Client: The target is holo-[acyl-carrier-protein] synthase from Nitrososphaerota: MKLLIGIDLQDLKKFRRAVNRSGDRFLKRIFTEREISYCYRFKDPIPHLAARFSAKEAFAKALKPVLEGRVFEWREIEVVSRGGKPVFNFSKRVMDALEKLGISDVELSLSHSGDYAVAVVLVSKC

The starting binder is a nanobody: QVQLVESGGGVVQTGDSLMLSCTVSGHTLDLLAGGWFRQTPRKQREFVAAIQLPIGRTIYGNSVKGRFTVSRDNAKNMVYLRMNSLKPEDTAVYFCAVSNRGGAGLDEPSLYDYWGQGTQVTVSS

Computed backbone of the complex, before any changes:
Amino acid sequence: MKLLIGIDLQDLKKFRRAVNRSGDRFLKRIFTEREISYCYRFKDPIPHLAARFSAKEAFAKALKPVLEGRVFEWREIEVVSRGGKPVFNFSKRVMDALEKLGISDVELSLSHSGDYAVAVVLVSKC
Amino acid sequence: QVQLVESGGGVVQTGDSLMLSCTVSGHTLDLLAGGWFRQTPRKQREFVAAIQLPIGRTIYGNSVKGRFTVSRDNAKNMVYLRMNSLKPEDTAVYFCAVSNRGGAGLDEPSLYDYWGQGTQVTVSS
């Protein structure tokens, strides 16, 4: 069993400026409609969006050593809430690729506080 | 529709600096990633550097880290590559590439939807 780890940190002020500058069409290129709808239920959606973007980035970093030339689009790396816990909901294409790469588990933890959002991803490869 | 034009290539000497520019024009301006690749006669295309929105995260190929800087000007739809401390090994045709998608695999050519024709950089001993 091989463990792979990825971590990503997002500056919320910088992320807010990017979102404000680019608007809805930019968000829809990164996030699914479900992710956007969930985050906009909060008074300030920016920390929640940034945390989910951080999760996608952390996932990419964790897999970088084993991707074998594959690319995954950000919308294919969806973050959903199950039982109050954030987890990944991958597209079928991504799920199939992970299976071929021998990935057995993907764990996610994310948080935000003050001016930052952070995500950690742990990947088990058999 | 989308056109990329590289500029700034040329012949320089070892140790020199050079700035490459990539002008992106055409139908769509919603580009999530901009990157640079290079091609030498002996080797397959090599990843050089990329920058990805929303926050402008950058990544670099190992051979150029610390010497090259990628940046972009979103208002002008420009992607730049500042190349410092140039070596003869940096001699290549440099291609600008951009992507509407973004995601994992910024150093993979298949992420990039649009490519320039390339500009020659030659570094003399």
């Amino acid at each position: 069993m091989k463990l792979l780890i990825g971590i990503d940190l997002q500056d919320l002020k910088k992320f807010r400026r990017a979102v404000n500058r680019s608007g809805d069409r930019f968000l829809k290129r990164i996030f699914t409609e479900r992710e956007i709808s969930y985050c906009y239920r909060f008074k300030d959606p920016i920390p929640h969006l940034a945390a989910r973007f951080s999760a996608k980035e952390a996932f990419a970093k964790a897999l970088k050593p084993v991707l074998e030339g594959r690319v995954f689009e950000w919308r294919e790396i969806e973050v959903v809430s199950r039982g109050g816990k954030p987890v990944f909901n991958f597209s079928k294409r991504v799920m199939d690729a992970l299976e071929k790469l021998g990935i057995s588990d993907v764990e996610l933890s994310l948080s935000h506080s003050g001016d930052y959002a952070v995500a950690v991803v742990l990947v088990s490869k058999c | 529709q989308v056109q990329l034009v590289e500029s700034g290539g040329g012949v320089v000497q070892t140790g020199d600096s050079l700035m490459l520019s990539c002008t992106v024009s055409g139908h769509t301006l919603d580009l999530l990633a901009g990157g640079w690749f290079r091609q030498t006669p002996r080797k397959q295309r090599e990843f050089v550097a990329a920058i990805q929105l929303p926050i402008g995260r950058t990544i670099y190929g190992n051979s150029v880290k610390g010497r090259f800087t990628v940046s972009r000007d979103n208002a002008k739809n420009m992607v730049y590559l500042r190349m410092n401390s140039l070596k003869p090994e940096d001699t290549a045709v440099y291609f600008c590439a951009v992507s509407n998608r973004g995601g994992a695999g910024l150093d993979e050519p298949s992420l990039y939807d649009y490519w320039g024709q390339g500009t020659q950089v030659t570094v003399s001993s």

Where do they meet?

Consultant: On a patch of target helices and an adjoining loop. Numbering each chain sequentially, the binder's CDR1 lies against target R25, F26 and R29, while CDR2 reaches F15, I30, F53, E57 and W74. CDR3 follows the target loop from G69 to E73, pairing backbones with F72 and W74. Every gain, loss or tie I describe, like every structure, is computed rather than measured.

Client: What does R57I in the binder's CDR2 do?

Consultant: It ranks lower than the start. The arginine forms a salt bridge with target E57, despite the like charge of K61 nearby. Isoleucine cannot supply that pairing, which may explain the drop, though this candidate has no reliable pose.

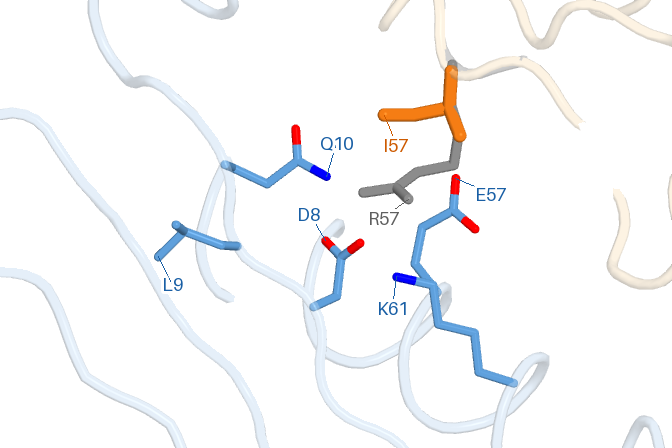
R57I laid onto the earlier pose near target E57 and K61, with the old side chain gray, the new one orange and target residues blue. Only one of the repeated predictions is pictured each time, with dashes for its possible hydrogen bonds; the text counts only contacts that most of the models share.

Client: And R101G, in CDR3?

Consultant: That also ranks lower. Binder R101 rests against target E73 and pairs with its charge. Glycine removes the side chain and may loosen the loop, but the resulting complex is too uncertain to confirm that.

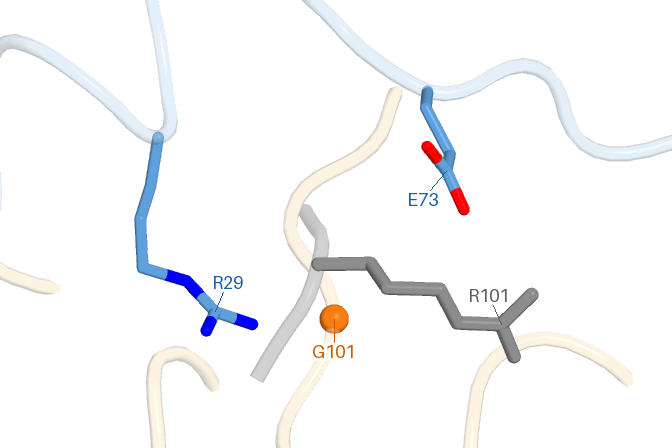
R101G beside target R29 and E73.

Client: What about G103D, further along that loop?

Consultant: It ranks far lower. The glycine only grazes target F72, E73 and W74. Aspartate might be repelled by E73 or strain the turn, although there is no dependable structure to check.

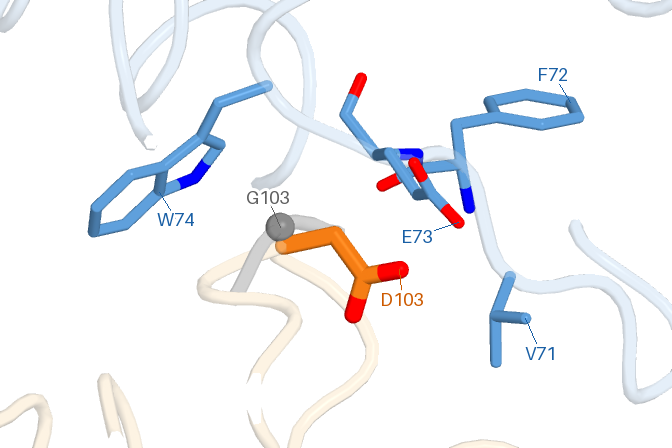
G103D placed on the earlier pose, with target V71 through W74.

Client: How does L32F in CDR1 fare?

Consultant: About level with the start, which remains the current lead. Leucine lies against target F26 and R29, whereas phenylalanine meets I30 and W74. It looks like an even trade of packing partners.

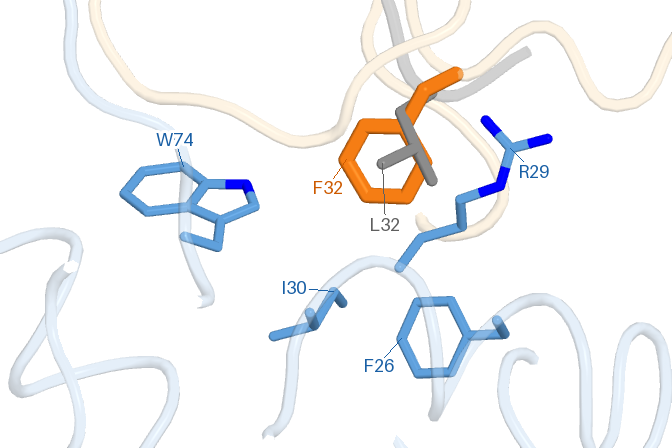
L32F among target F26, R29, I30 and W74.

Client: Suppose CDR3 takes G102Q?

Consultant: The ranking hardly moves. Glutamine keeps the backbone hydrogen bond to target W74 and adds packing against R29, I30 and W74. Losses elsewhere, including binder R101's salt bridge to target E73, may cancel the gain.

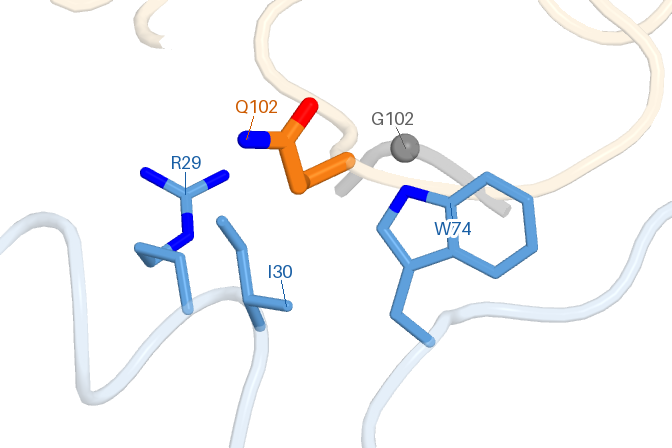
G102Q with target R29, I30 and W74.

Client: What happens with L53Y in CDR2?

Consultant: It ranks about the same. Leucine just brushes target F26, and tyrosine finds no lasting partner, so this side chain seems peripheral. A few contacts elsewhere disappear without evident cost.

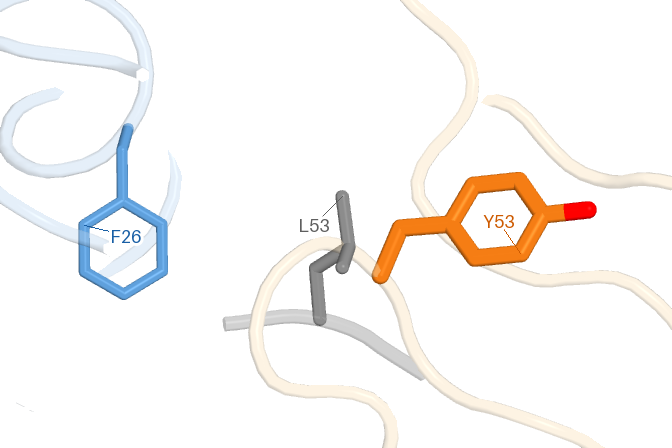
L53Y near target F26.

Client: And G102S, G105V and D107S together in CDR3?

Consultant: That candidate ranks far lower and cannot be placed with confidence. In the current lead, binder G102 bonds to target W74's backbone, G105 skims target L67, R70 and V71, and D107 pairs with target K64. Crowding or the lost charge could be responsible, but the three effects cannot be separated.

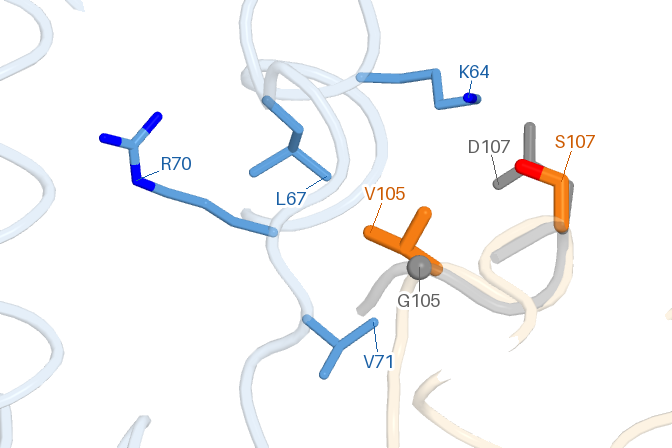
G105V and D107S on the earlier pose, with target K64, L67, R70 and V71.

Client: Back at binder position 101, what does R101Y give?

Consultant: A far lower rank. Tyrosine cannot make arginine's salt bridge to target E73, and its rigid ring may fit poorly here. Without a trustworthy pose, that remains an inference.

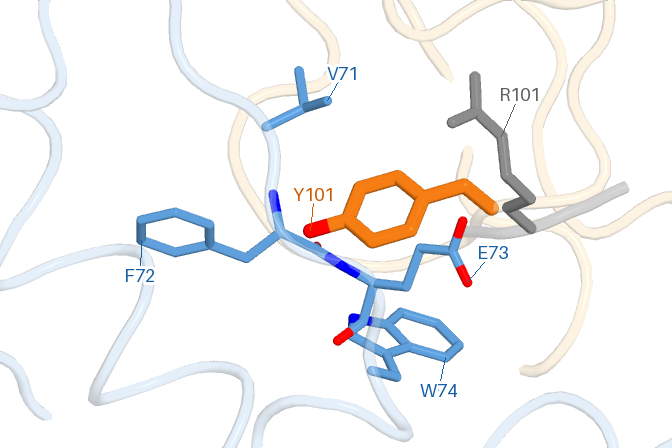
R101Y overlaid on the earlier pose beside target V71 through W74.

Client: And R101S?

Consultant: It roughly ties with the current lead. The binder shifts, however: serine meets target D44 instead of E73, and binder A104 loses its backbone bond to target F72. A similar rank can thus conceal a different pose. None of the substitutions so far is carried forward.

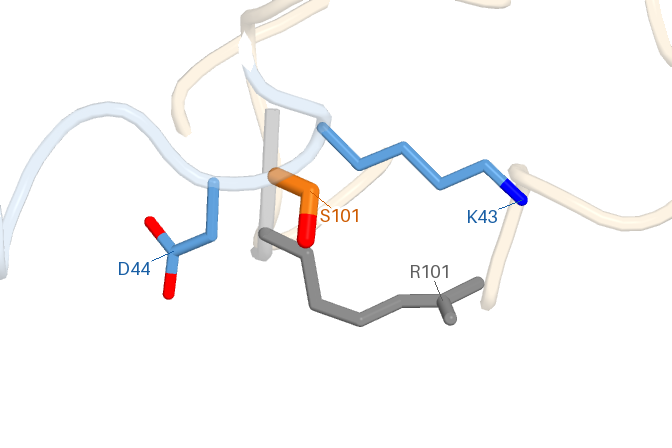
R101S near target K43 and D44, with the old binder laid onto the new pose.

Client: What about A104I in CDR3?

Consultant: It ranks higher and becomes the current lead. Alanine packs only against target A60, while isoleucine reaches F59, A60, W74 and I77 and keeps the backbone bond to F72. The larger, branched side chain probably fills a hydrophobic hollow, outweighing the loss of binder D30's salt bridge to target R29.

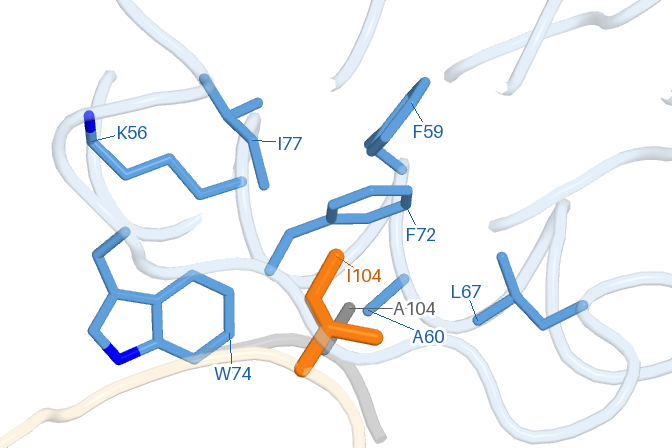
A104I among target F59, A60, F72, W74 and I77.

Client: With that in place, how does G103W next door do?

Consultant: It ranks lower. Unlike glycine, tryptophan presses against target K56, E57, A60 and W74, but binder I104 loses its backbone bond to F72 and its packing with W74. Since aspartate also hurts here, glycine may be what lets the loop seat properly.

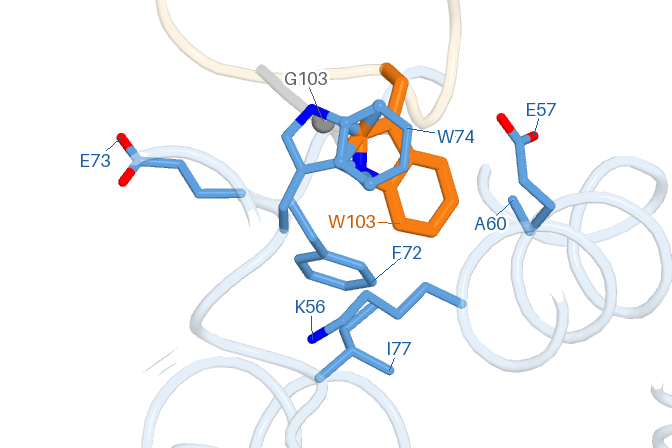
G103W with target K56, E57, A60 and W74.

Client: What does E108Q do, later in CDR3?

Consultant: It leaves the rank essentially unchanged and is not kept. Both side chains lie against target G69 and V71, suggesting that shape matters more than charge there. A few added contacts elsewhere bring no clear benefit.

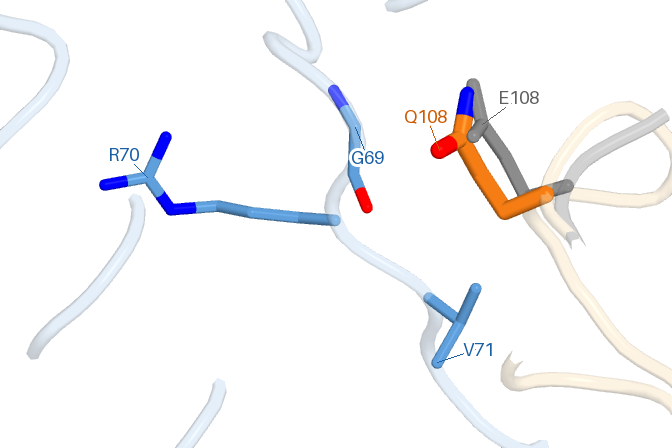
E108Q beside target G69, R70 and V71.

Client: How about R101Q?

Consultant: Another near tie, so the current lead stands. Glutamine gives up the salt bridge but still touches target E73, and also meets R29. Together with serine, it suggests that the charge is dispensable, and that glycine and tyrosine suffer for other reasons, perhaps flexibility and bulk.

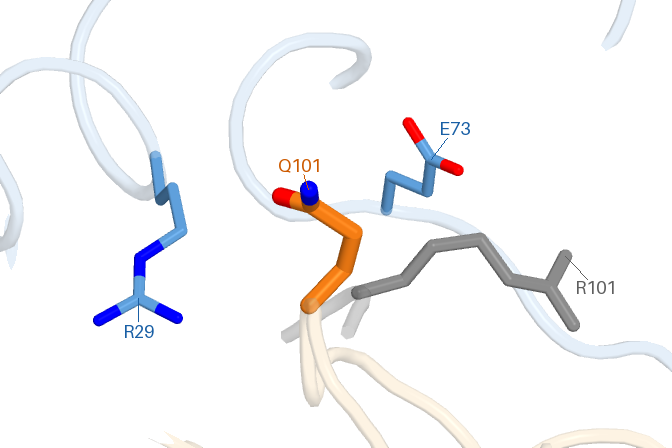
R101Q with target R29 and E73.

Client: And L111R, toward the end of CDR3?

Consultant: This ranks higher, joining A104I in the current lead. Leucine by now makes only glancing contact with target V71. Arginine packs against it and hydrogen-bonds to the backbone of F72, while binder I104 gains packing with F72. A long side chain with a donor at its tip seems to suit this loop's accessible backbone.

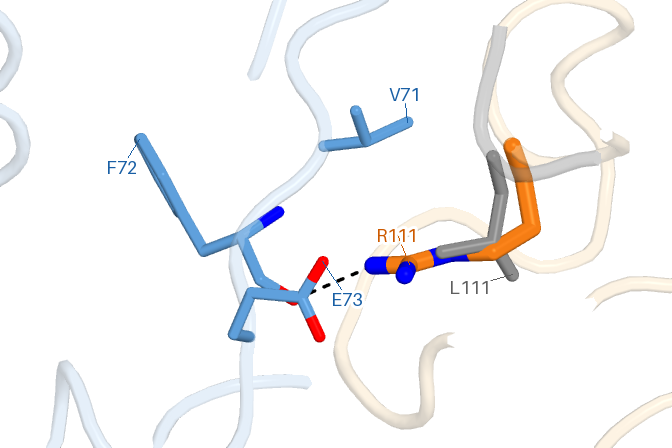
L111R beside target V71, F72 and E73.

Client: What comes of combining L53W in CDR2 with R101G and S110R in CDR3?

Consultant: The combination ranks higher, and all three enter the current lead. Where serine scarcely reaches the target, binder R110 hydrogen-bonds to G69's backbone and lies against V71. Binder W53 only brushes target F26, and G101 gives up the salt bridge, retaining a faint contact with target E73. Elsewhere, binder L29 and Q52 gain hydrogen bonds to target R25 and W74 respectively, while I104 loses its packing with W74.

R110 is a tempting explanation, but no candidate isolates it. R101G alone ranks lower in the starting design, so its cost is either offset or absent in this setting.

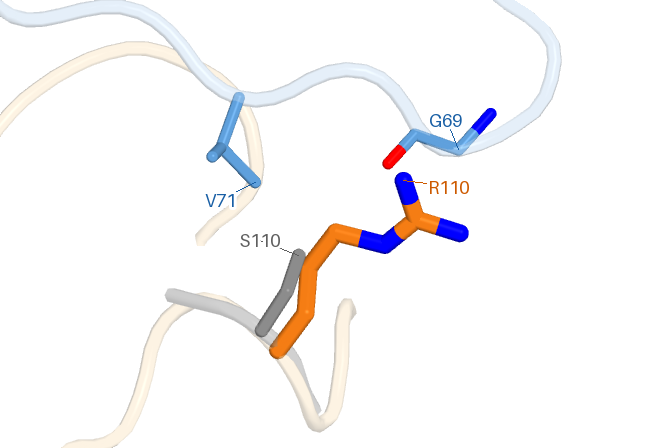
S110R with target G69 and V71.

Client: What about G105N in CDR3?

Consultant: It ranks far lower. Glycine sits lightly against target R70 and V71. Asparagine gains a hydrogen bond to R70's backbone, but the binder moves, and its D30, L32 and Q52 lose interactions with target R29, F26 and W74 respectively. The turn may have little room for a side chain, which would also fit the candidate containing G105V.

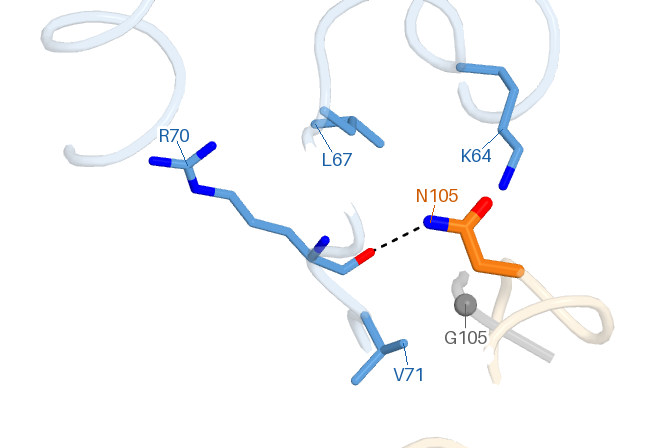
G105N among target K64, L67, R70 and V71.

Client: Which design comes out best overall?

Consultant: The one carrying L53W, R101G, A104I, S110R and L111R. It ranks far higher than the start, with a confidently predicted interface. Its sequence is: QVQLVESGGGVVQTGDSLMLSCTVSGHTLDLLAGGWFRQTPRKQREFVAAIQWPIGRTIYGNSVKGRFTVSRDNAKNMVYLRMNSLKPEDTAVYFCAVSNGGGIGLDEPRRYDYWGQGTQVTVSS

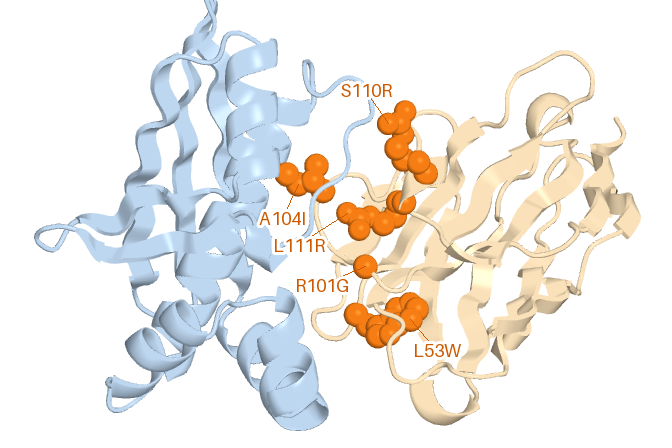
The whole final complex, with the target pale blue, the binder pale orange and side chains that differ from the start as orange spheres.

Client: So what does this target want from a binder?

Consultant: The predictions favor a CDR3 that pairs backbones with target W74 and F72 through binder positions 102 and 104, with a branched hydrophobic side chain at 104 reaching toward target F59, A60 and I77. They also favor long hydrogen-bond donors along the target loop: arginine at 111 and, less certainly, at 110.

Around that core, the best design keeps binder L32, P54 and I55 against the helices' hydrophobic surface, and Q52 against target W74. It matches charges too, with binder D30 facing target R25 and R29, binder R57 facing E57, and binder D107 facing K64, though only R57 is probed alone. Positions 53 and 108 look tolerant.

The predictions argue against isoleucine at 57, tyrosine at 101, and replacing the glycines at 103 and 105, where a new local contact can come at the expense of those that appear to hold the binder in place.